Interviewer: The target is a DUF551 domain-containing protein from Hyphomicrobiales, or possibly one domain of it: MDEQKKLALISRMGALQKYNGGVAPLTMPLVTLEEYFDGAEGEAGLLCNSPEALNNDTVLATFQSIRKRPEVHDVRIAIVQCDDGEWPFSDKVVITTRVSEEHVTGWLPSGFEPDETWEGDVDHLPAEQVEIPAGYRKLWLWYD

The starting design is a 75-residue minibinder: GEKTRLVTLRLADGREIYGEVRYRLRERGKAEILDASLFRPDDPENRVHIPAANIPLWLRFQTKKRLQRKIRAEQ

Structure prediction before any mutation:
Amino acid sequence: MDEQKKLALISRMGALQKYNGGVAPLTMPLVTLEEYFDGAEGEAGLLCNSPEALNNDTVLATFQSIRKRPEVHDVRIAIVQCDDGEWPFSDKVVITTRVSEEHVTGWLPSGFEPDETWEGDVDHLPAEQVEIPAGYRKLWLWYD
Amino acid sequence: GEKTRLVTLRLADGREIYGEVRYRLRERGKAEILDASLFRPDDPENRVHIPAANIPLWLRFQTKKRLQRKIRAEQ
Repeated sequence: MDEQKKLALISRMGALQKYNGGVAPLTMPLVTLEEYFDGAEGEAGLLCNSPEALNNDTVLATFQSIRKRPEVHDVRIAIVQCDDGEWPFSDKVVITTRVSEEHVTGWLPSGFEPDETWEGDVDHLPAEQVEIPAGYRKLWLWYD
Repeated sequence: GEKTRLVTLRLADGREIYGEVRYRLRERGKAEILDASLFRPDDPENRVHIPAANIPLWLRFQTKKRLQRKIRAEQ
């Protein structure tokens, strides 16, 4: 892993809560795909509970393809925590889109099925604000 | 049902421990961790049993990752 890129991601986390073995942000930063994946190596943490071995390059390319769709304004990664010696961890992807959850989930290849989805923000999961153009909404994908 | 596998986990200070993880496979092959018994490689008789709800978040992610790697290696 690229230690300088890791430190840049940690700096995006803002105010931190320390625990034994790592840090977690008080408000989840929503970073770009390139910010999150540049410098990450090997198997992706985002989909670590997948029975298929998904490396970071494959996950990046998949969500870049989704971001290129005309119905999609942006795709962001919500950073949840960073364990000592590890790449910052995420289990949530945020897609700003003008189409339904069913359309978006229909684009996902095998192994990318989220365990939960929801629209908009929830009070107990504070997150960085992002641009939402008129007619668009924020769709969260959560991976267990 | 329930299955058990041994995984290697790395503590924040770089030390290795073993986790004997009891789990269930869900739809689409995702693992649901039920509990773990943690022990040092050089002291396997001294184990700490931890229910899934008590596994710290930083260790839970590593446990899922290591468990899935182990399952794939044995297929």

Where do they meet?

Designer: At a largely acidic site built mostly from loops. The binder's helix runs past the target's Y19, Q81, F89 and C48–A53 loop. Binder R26 and K30 pair with target D115, and K64 with target D144. All structures and binding effects here are model predictions, so experiments might show otherwise.

Interviewer: The starting design is our reference. What does F61→N/R69→A do in the helix?

Designer: It is predicted to improve binding and becomes the reference. The smaller, polar N61 keeps contact with target C48 and F89 but leaves G45, while A69 gives up a salt bridge to target E43. Lost contacts don't explain the gain, and neither change can be credited alone.

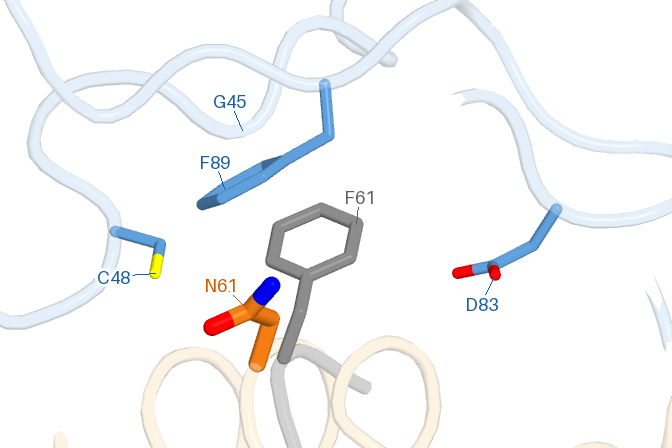
F61→N near target G45, C48, D83 and F89, with the old side chain gray, the new one orange and the target blue. Only one of the repeated predictions is pictured each time, with dashes for its possible hydrogen bonds; the discussion ignores those that don't recur across predictions.

Interviewer: And R60→I/Q68→M, also in the helix?

Designer: The modelled interaction gets weaker. Position 60 has no stable contact either way. Q68 hydrogen-bonds to target N49, including its backbone, whereas methionine only rests against C48 and N49. Those lost bonds may matter, though contacts shift around binder W58 too.

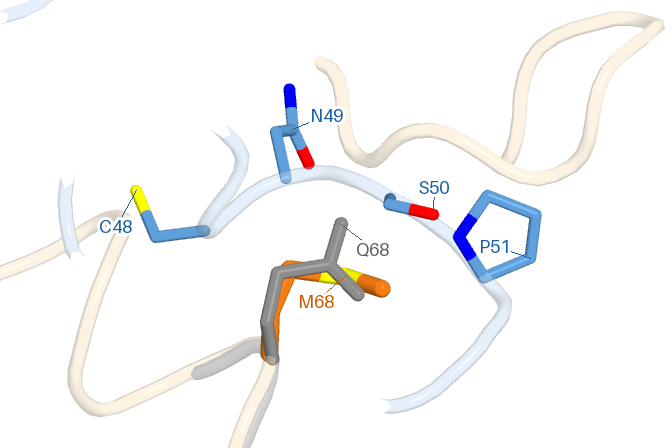
Q68→M beside target C48–P51, with the old binder overlaid on the new pose.

Interviewer: What about N61→F/Q68→M?

Designer: The predicted effect is negative. F61 touches target F89 but not C48, and M68 lies against N49 and S50 without glutamine's hydrogen bonds. Either change could be responsible.

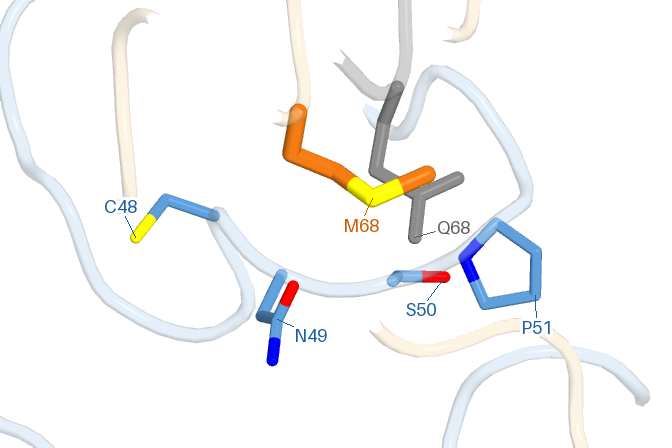
Q68→M with target C48, N49, S50 and P51.

Interviewer: How does K30→V/N61→D fare?

Designer: It is far inferior by the score, with no reliable pose. K30, on the third strand, lies along target N49–P51 and pairs with D115. Valine has neither that reach nor that charge, and D61 adds negative charge near an acidic surface.

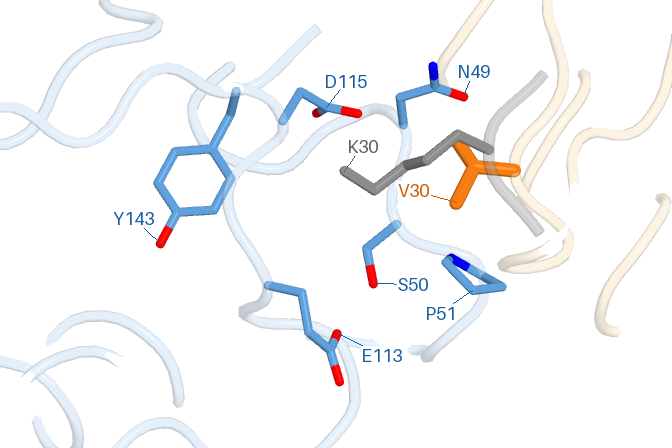
K30→V, placed in the reference pose, near target N49, P51 and D115.

Interviewer: Suppose we take N61→F/Q68→R.

Designer: That is predicted to impair binding. F61 meets target Q81 and F89. R68 touches N49 but loses the hydrogen bonds and the S50 contact, and its charge finds no salt bridge.

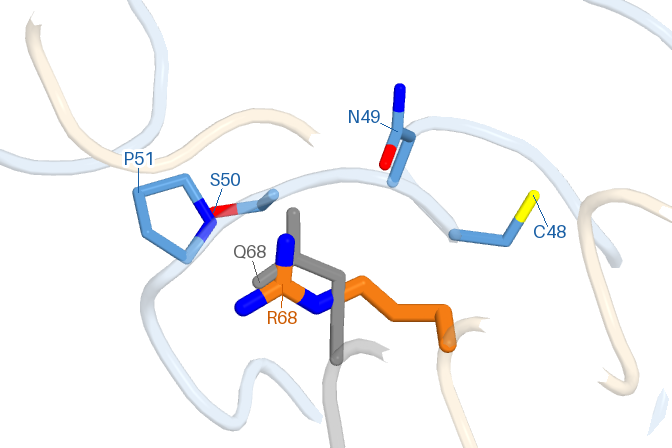
Q68→R beside the target's C48–P51 stretch.

Interviewer: And L25→F/N61→F?

Designer: The modelled interaction gets much weaker. F61 regains target G45, while position 25, on the second strand, makes no lasting target contact before or after. Binder Q68 and R72 lose some contact with the target's loop, but that hardly explains so large a drop.

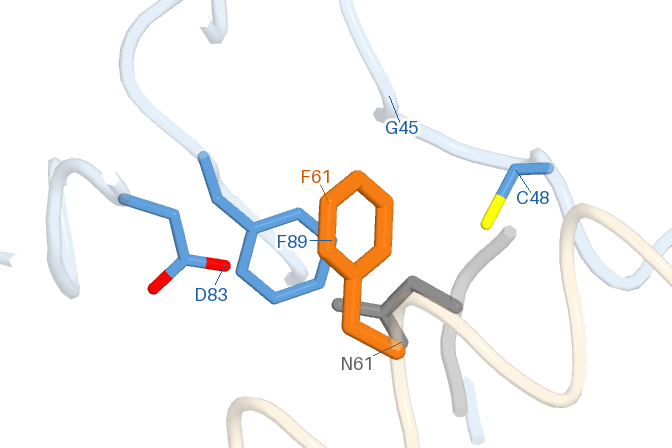
N61→F among target G45, C48, D83 and F89.

Interviewer: What happens with A31→G/R72→Q?

Designer: The predicted effect is strongly negative, and the binder's placement becomes uncertain. R72, late in the helix, hydrogen-bonds to the backbone of target S50, P51 and E52, which the shorter glutamine may not manage. A31 bonds to target N49 through its backbone. Glycine could too, but may loosen the strand.

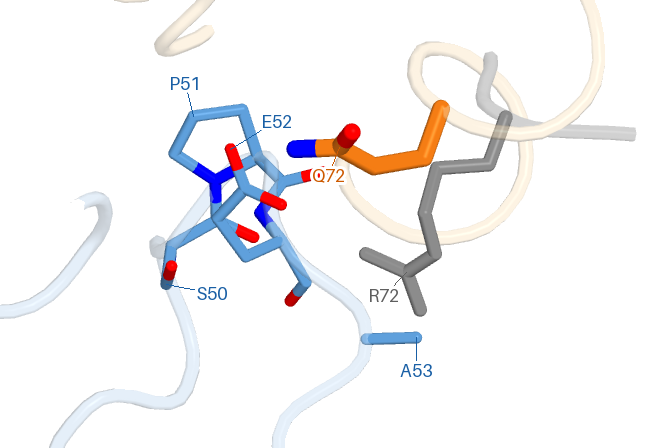
R72→Q, placed in the reference pose, beside target S50–A53.

Interviewer: What about the binder's own H49→F/A53→E, in the fourth strand and a loop?

Designer: This variant is superior by the score and becomes the reference. Neither position holds a target contact before or after. Binder W58 trades target D83 for N20 and a backbone hydrogen bond with Q81, so the benefit may be indirect, through how the binder folds or sits.

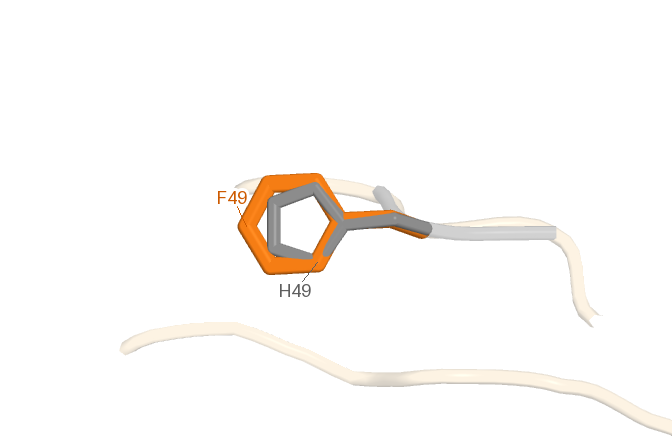
Binder H49→F, overlaid in the new pose, with no target residue near enough to draw.

Interviewer: How do W58→V/Q68→F compare with that?

Designer: They are predicted to impair binding severely, leaving no trustworthy pose. Valine probably can't replace the broad tryptophan ring against target Y19 and N20. Phenylalanine brings a rigid ring where Q68 hydrogen-bonds to target N49.

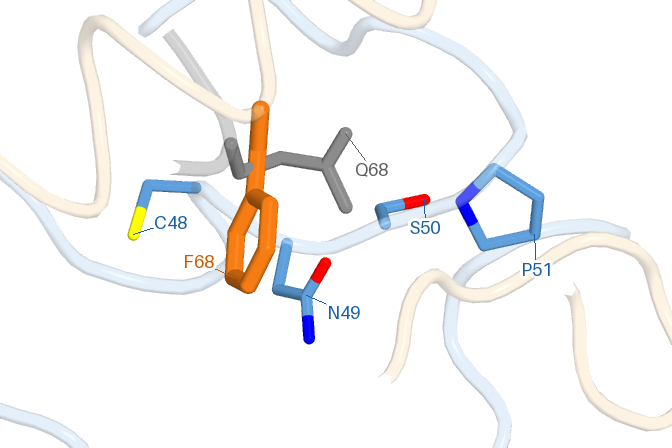
Q68→F with target C48, N49, S50 and P51.

Interviewer: And R26→E/L57→M?

Designer: Predicted binding is essentially unchanged, so the reference stays. R26, on the second strand, only grazes target D144 here, and E26 sits near the like charge of D115. Binder K30 and R60 gain bonds to D144, perhaps compensating. Position 57 just brushes target Q81 with either side chain.

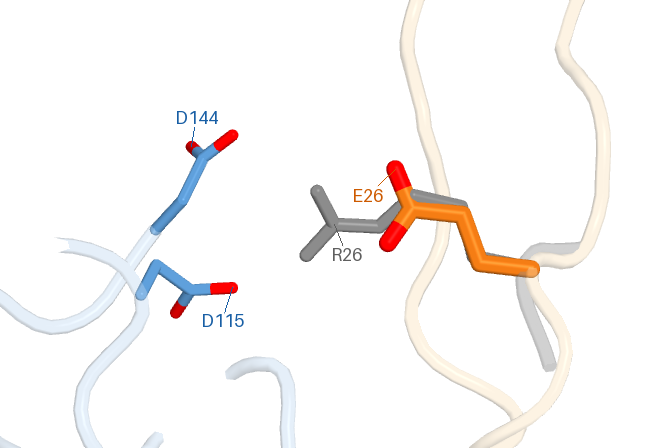
R26→E near target D115 and D144.

Interviewer: What comes of L11→Q/W58→L?

Designer: A much weaker modelled interaction, and a shifted pose. Position 11, on the first strand, loses target N20. L58 touches D83 instead of Y19, N20 and Q81. The large ring may help set the helix's position, though L11 changes too.

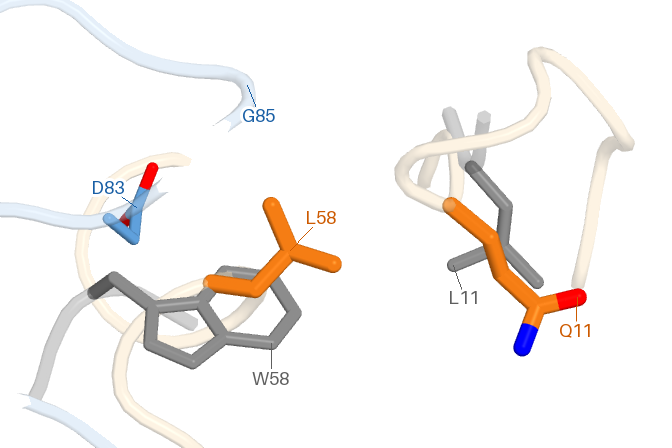
W58→L and L11→Q near target D83 and G85, with the old binder overlaid on the new pose.

Interviewer: And L57→E/Q68→M?

Designer: The predicted effect is positive, making this the reference. Where L57 scarcely reaches target Q81, E57 forms a salt bridge with K92, despite nearby D91. M68 covers target C48, N49 and S50 without hydrogen bonds. Since Q68→M also appears in losing variants, the salt bridge is a plausible source of the gain, but it isn't isolated.

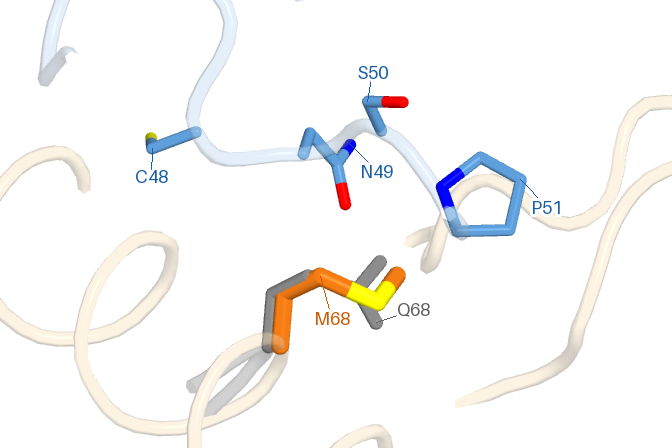
Q68→M against the target's C48–P51 stretch.

Interviewer: What does R28→L/K64→Y do?

Designer: It is far inferior by the score, and no dependable pose emerges. Leucine removes the salt bridge from loop residue R28 to target E113. Tyrosine puts a bulky, neutral ring where the helix's flexible K64 fits against target C48, N49 and D144.

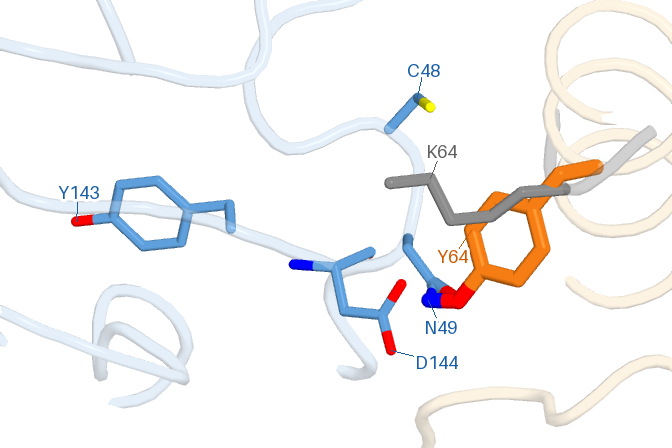
K64→Y near target C48, N49, Y143 and D144.

Interviewer: And A12→Q/K64→A?

Designer: Predicted binding suffers greatly. Q12, in a loop, keeps alanine's packing and backbone hydrogen bond with target N20. A64 no longer reaches the target, which points toward the missing lysine, although a cost from Q12 remains possible.

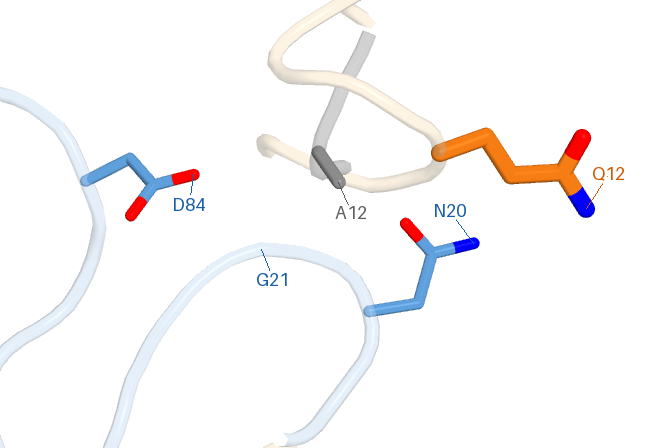
A12→Q near target N20, G21 and D84.

Interviewer: How about K30→I/R66→E?

Designer: The predicted effect is sharply negative, with no convincing pose. Isoleucine can't keep K30's salt bridge to target D115. In the helix, R66 pairs with target E86, which glutamate would be expected to repel.

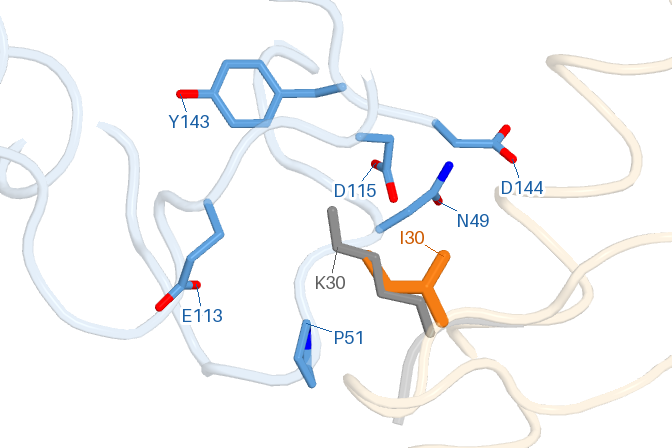
K30→I near target N49, E113, D115 and D144.

Interviewer: And G29→I/Q62→H?

Designer: The modelled interaction weakens greatly. H62, in the helix, preserves glutamine's hydrogen bond and packing with target D83. G29 only skims target N49 and P51, whereas I29 presses on P51 and A53. Its bulk may disturb the third strand and the loop before it, since binder R28 loses contact with target E113.

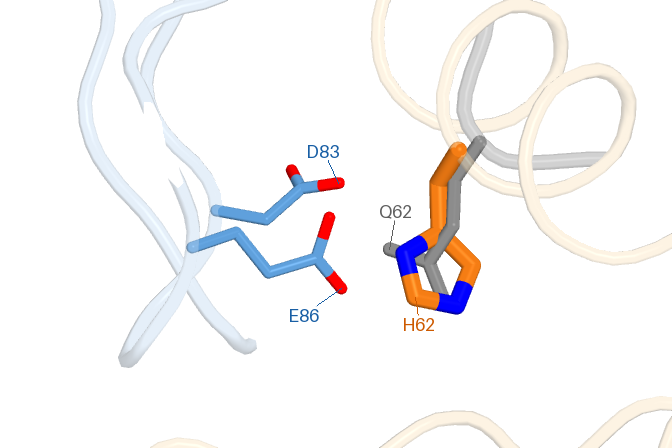
Q62→H beside target D83 and E86.

Interviewer: What if the pair is R28→V/Q62→H?

Designer: That is inferior by the score. H62 again holds target D83, but V28 gives up the E113 salt bridge for a faint touch on P51. Binder R72 also loses its bridge to target E43. The lost charge pairs may explain it, though histidine could share the blame.

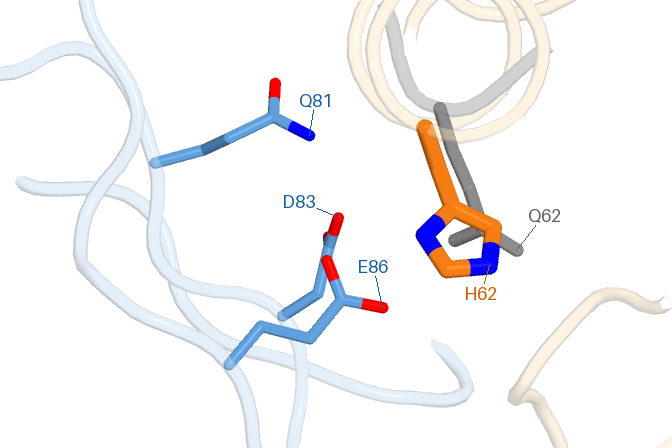
Q62→H with target Q81, D83 and E86.

Interviewer: And N61→F/M68→R?

Designer: It is predicted to impair binding heavily, and the pose is unresolved. In this reference N61 hydrogen-bonds to target Q81, which a phenylalanine side chain cannot do. Arginine also puts a charge where M68 lies on the uncharged target C48–S50.

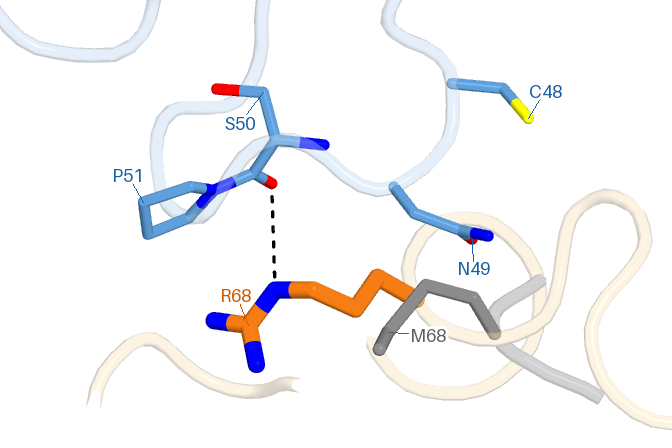
M68→R beside target C48, N49, S50 and P51.

Interviewer: What about R60→L/N61→F?

Designer: The modelled interaction is much weaker. R60 now pairs with target D144, and leucine loses that contact. F61 rests against target V80, Q81 and F89 but forms no hydrogen bond, while binder Q62 loses its bond to D83. Added hydrophobic contact apparently doesn't make up for these polar losses.

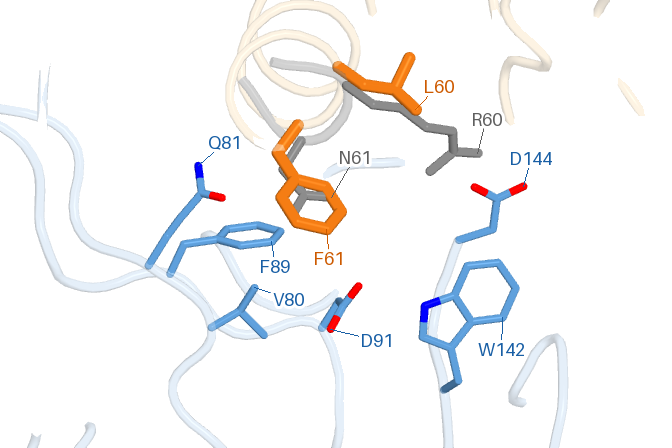
N61→F and R60→L near target V80, Q81, F89 and D144.

Interviewer: Which design is best overall?

Designer: The one carrying H49→F/A53→E/L57→E/F61→N/Q68→M/R69→A. It is far superior to the start by the score, with a confidently predicted interface: GEKTRLVTLRLADGREIYGEVRYRLRERGKAEILDASLFRPDDPENRVFIPAENIPEWLRNQTKKRLMAKIRAEQ

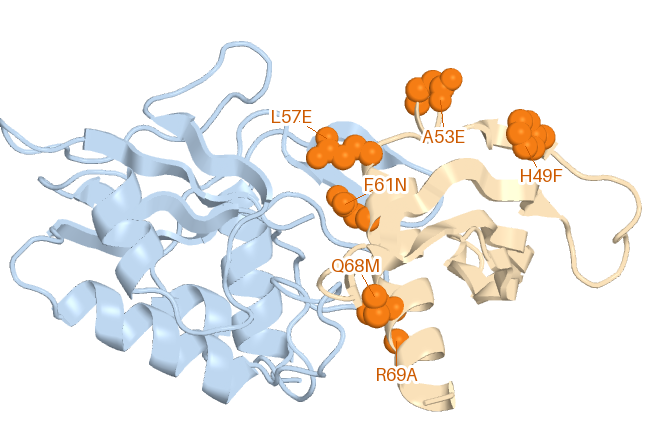
The final complex, with the target pale blue, the binder pale orange and side chains that differ from the start as orange spheres.

Interviewer: So what does this target want from a binder?

Designer: The predictions favor long, positive side chains facing its acids: binder R28 at E113, K30 at D115, R60 and K64 at D144, K65 and R66 at E86, and R72 at E43 and the nearby loop backbone. Binder R26 seems less critical, and at 57 a glutamate can pair with target K92.

They also favor a large aromatic at binder 58 against target Y19, a small polar asparagine at 61 by Q81, and a hydrogen-bonding side chain at 62 by D83. Position 68 suits something flexible and neutral, methionine or glutamine depending on its partners, over target C48–S50. Binder A12 and A31 supply backbone hydrogen bonds to target N20 and N49.

They argue against stripping the main positive charges, shrinking W58, adding bulk at 29, or using phenylalanine at 61 or arginine at 68. Because the changes come in pairs, each preference is an inference.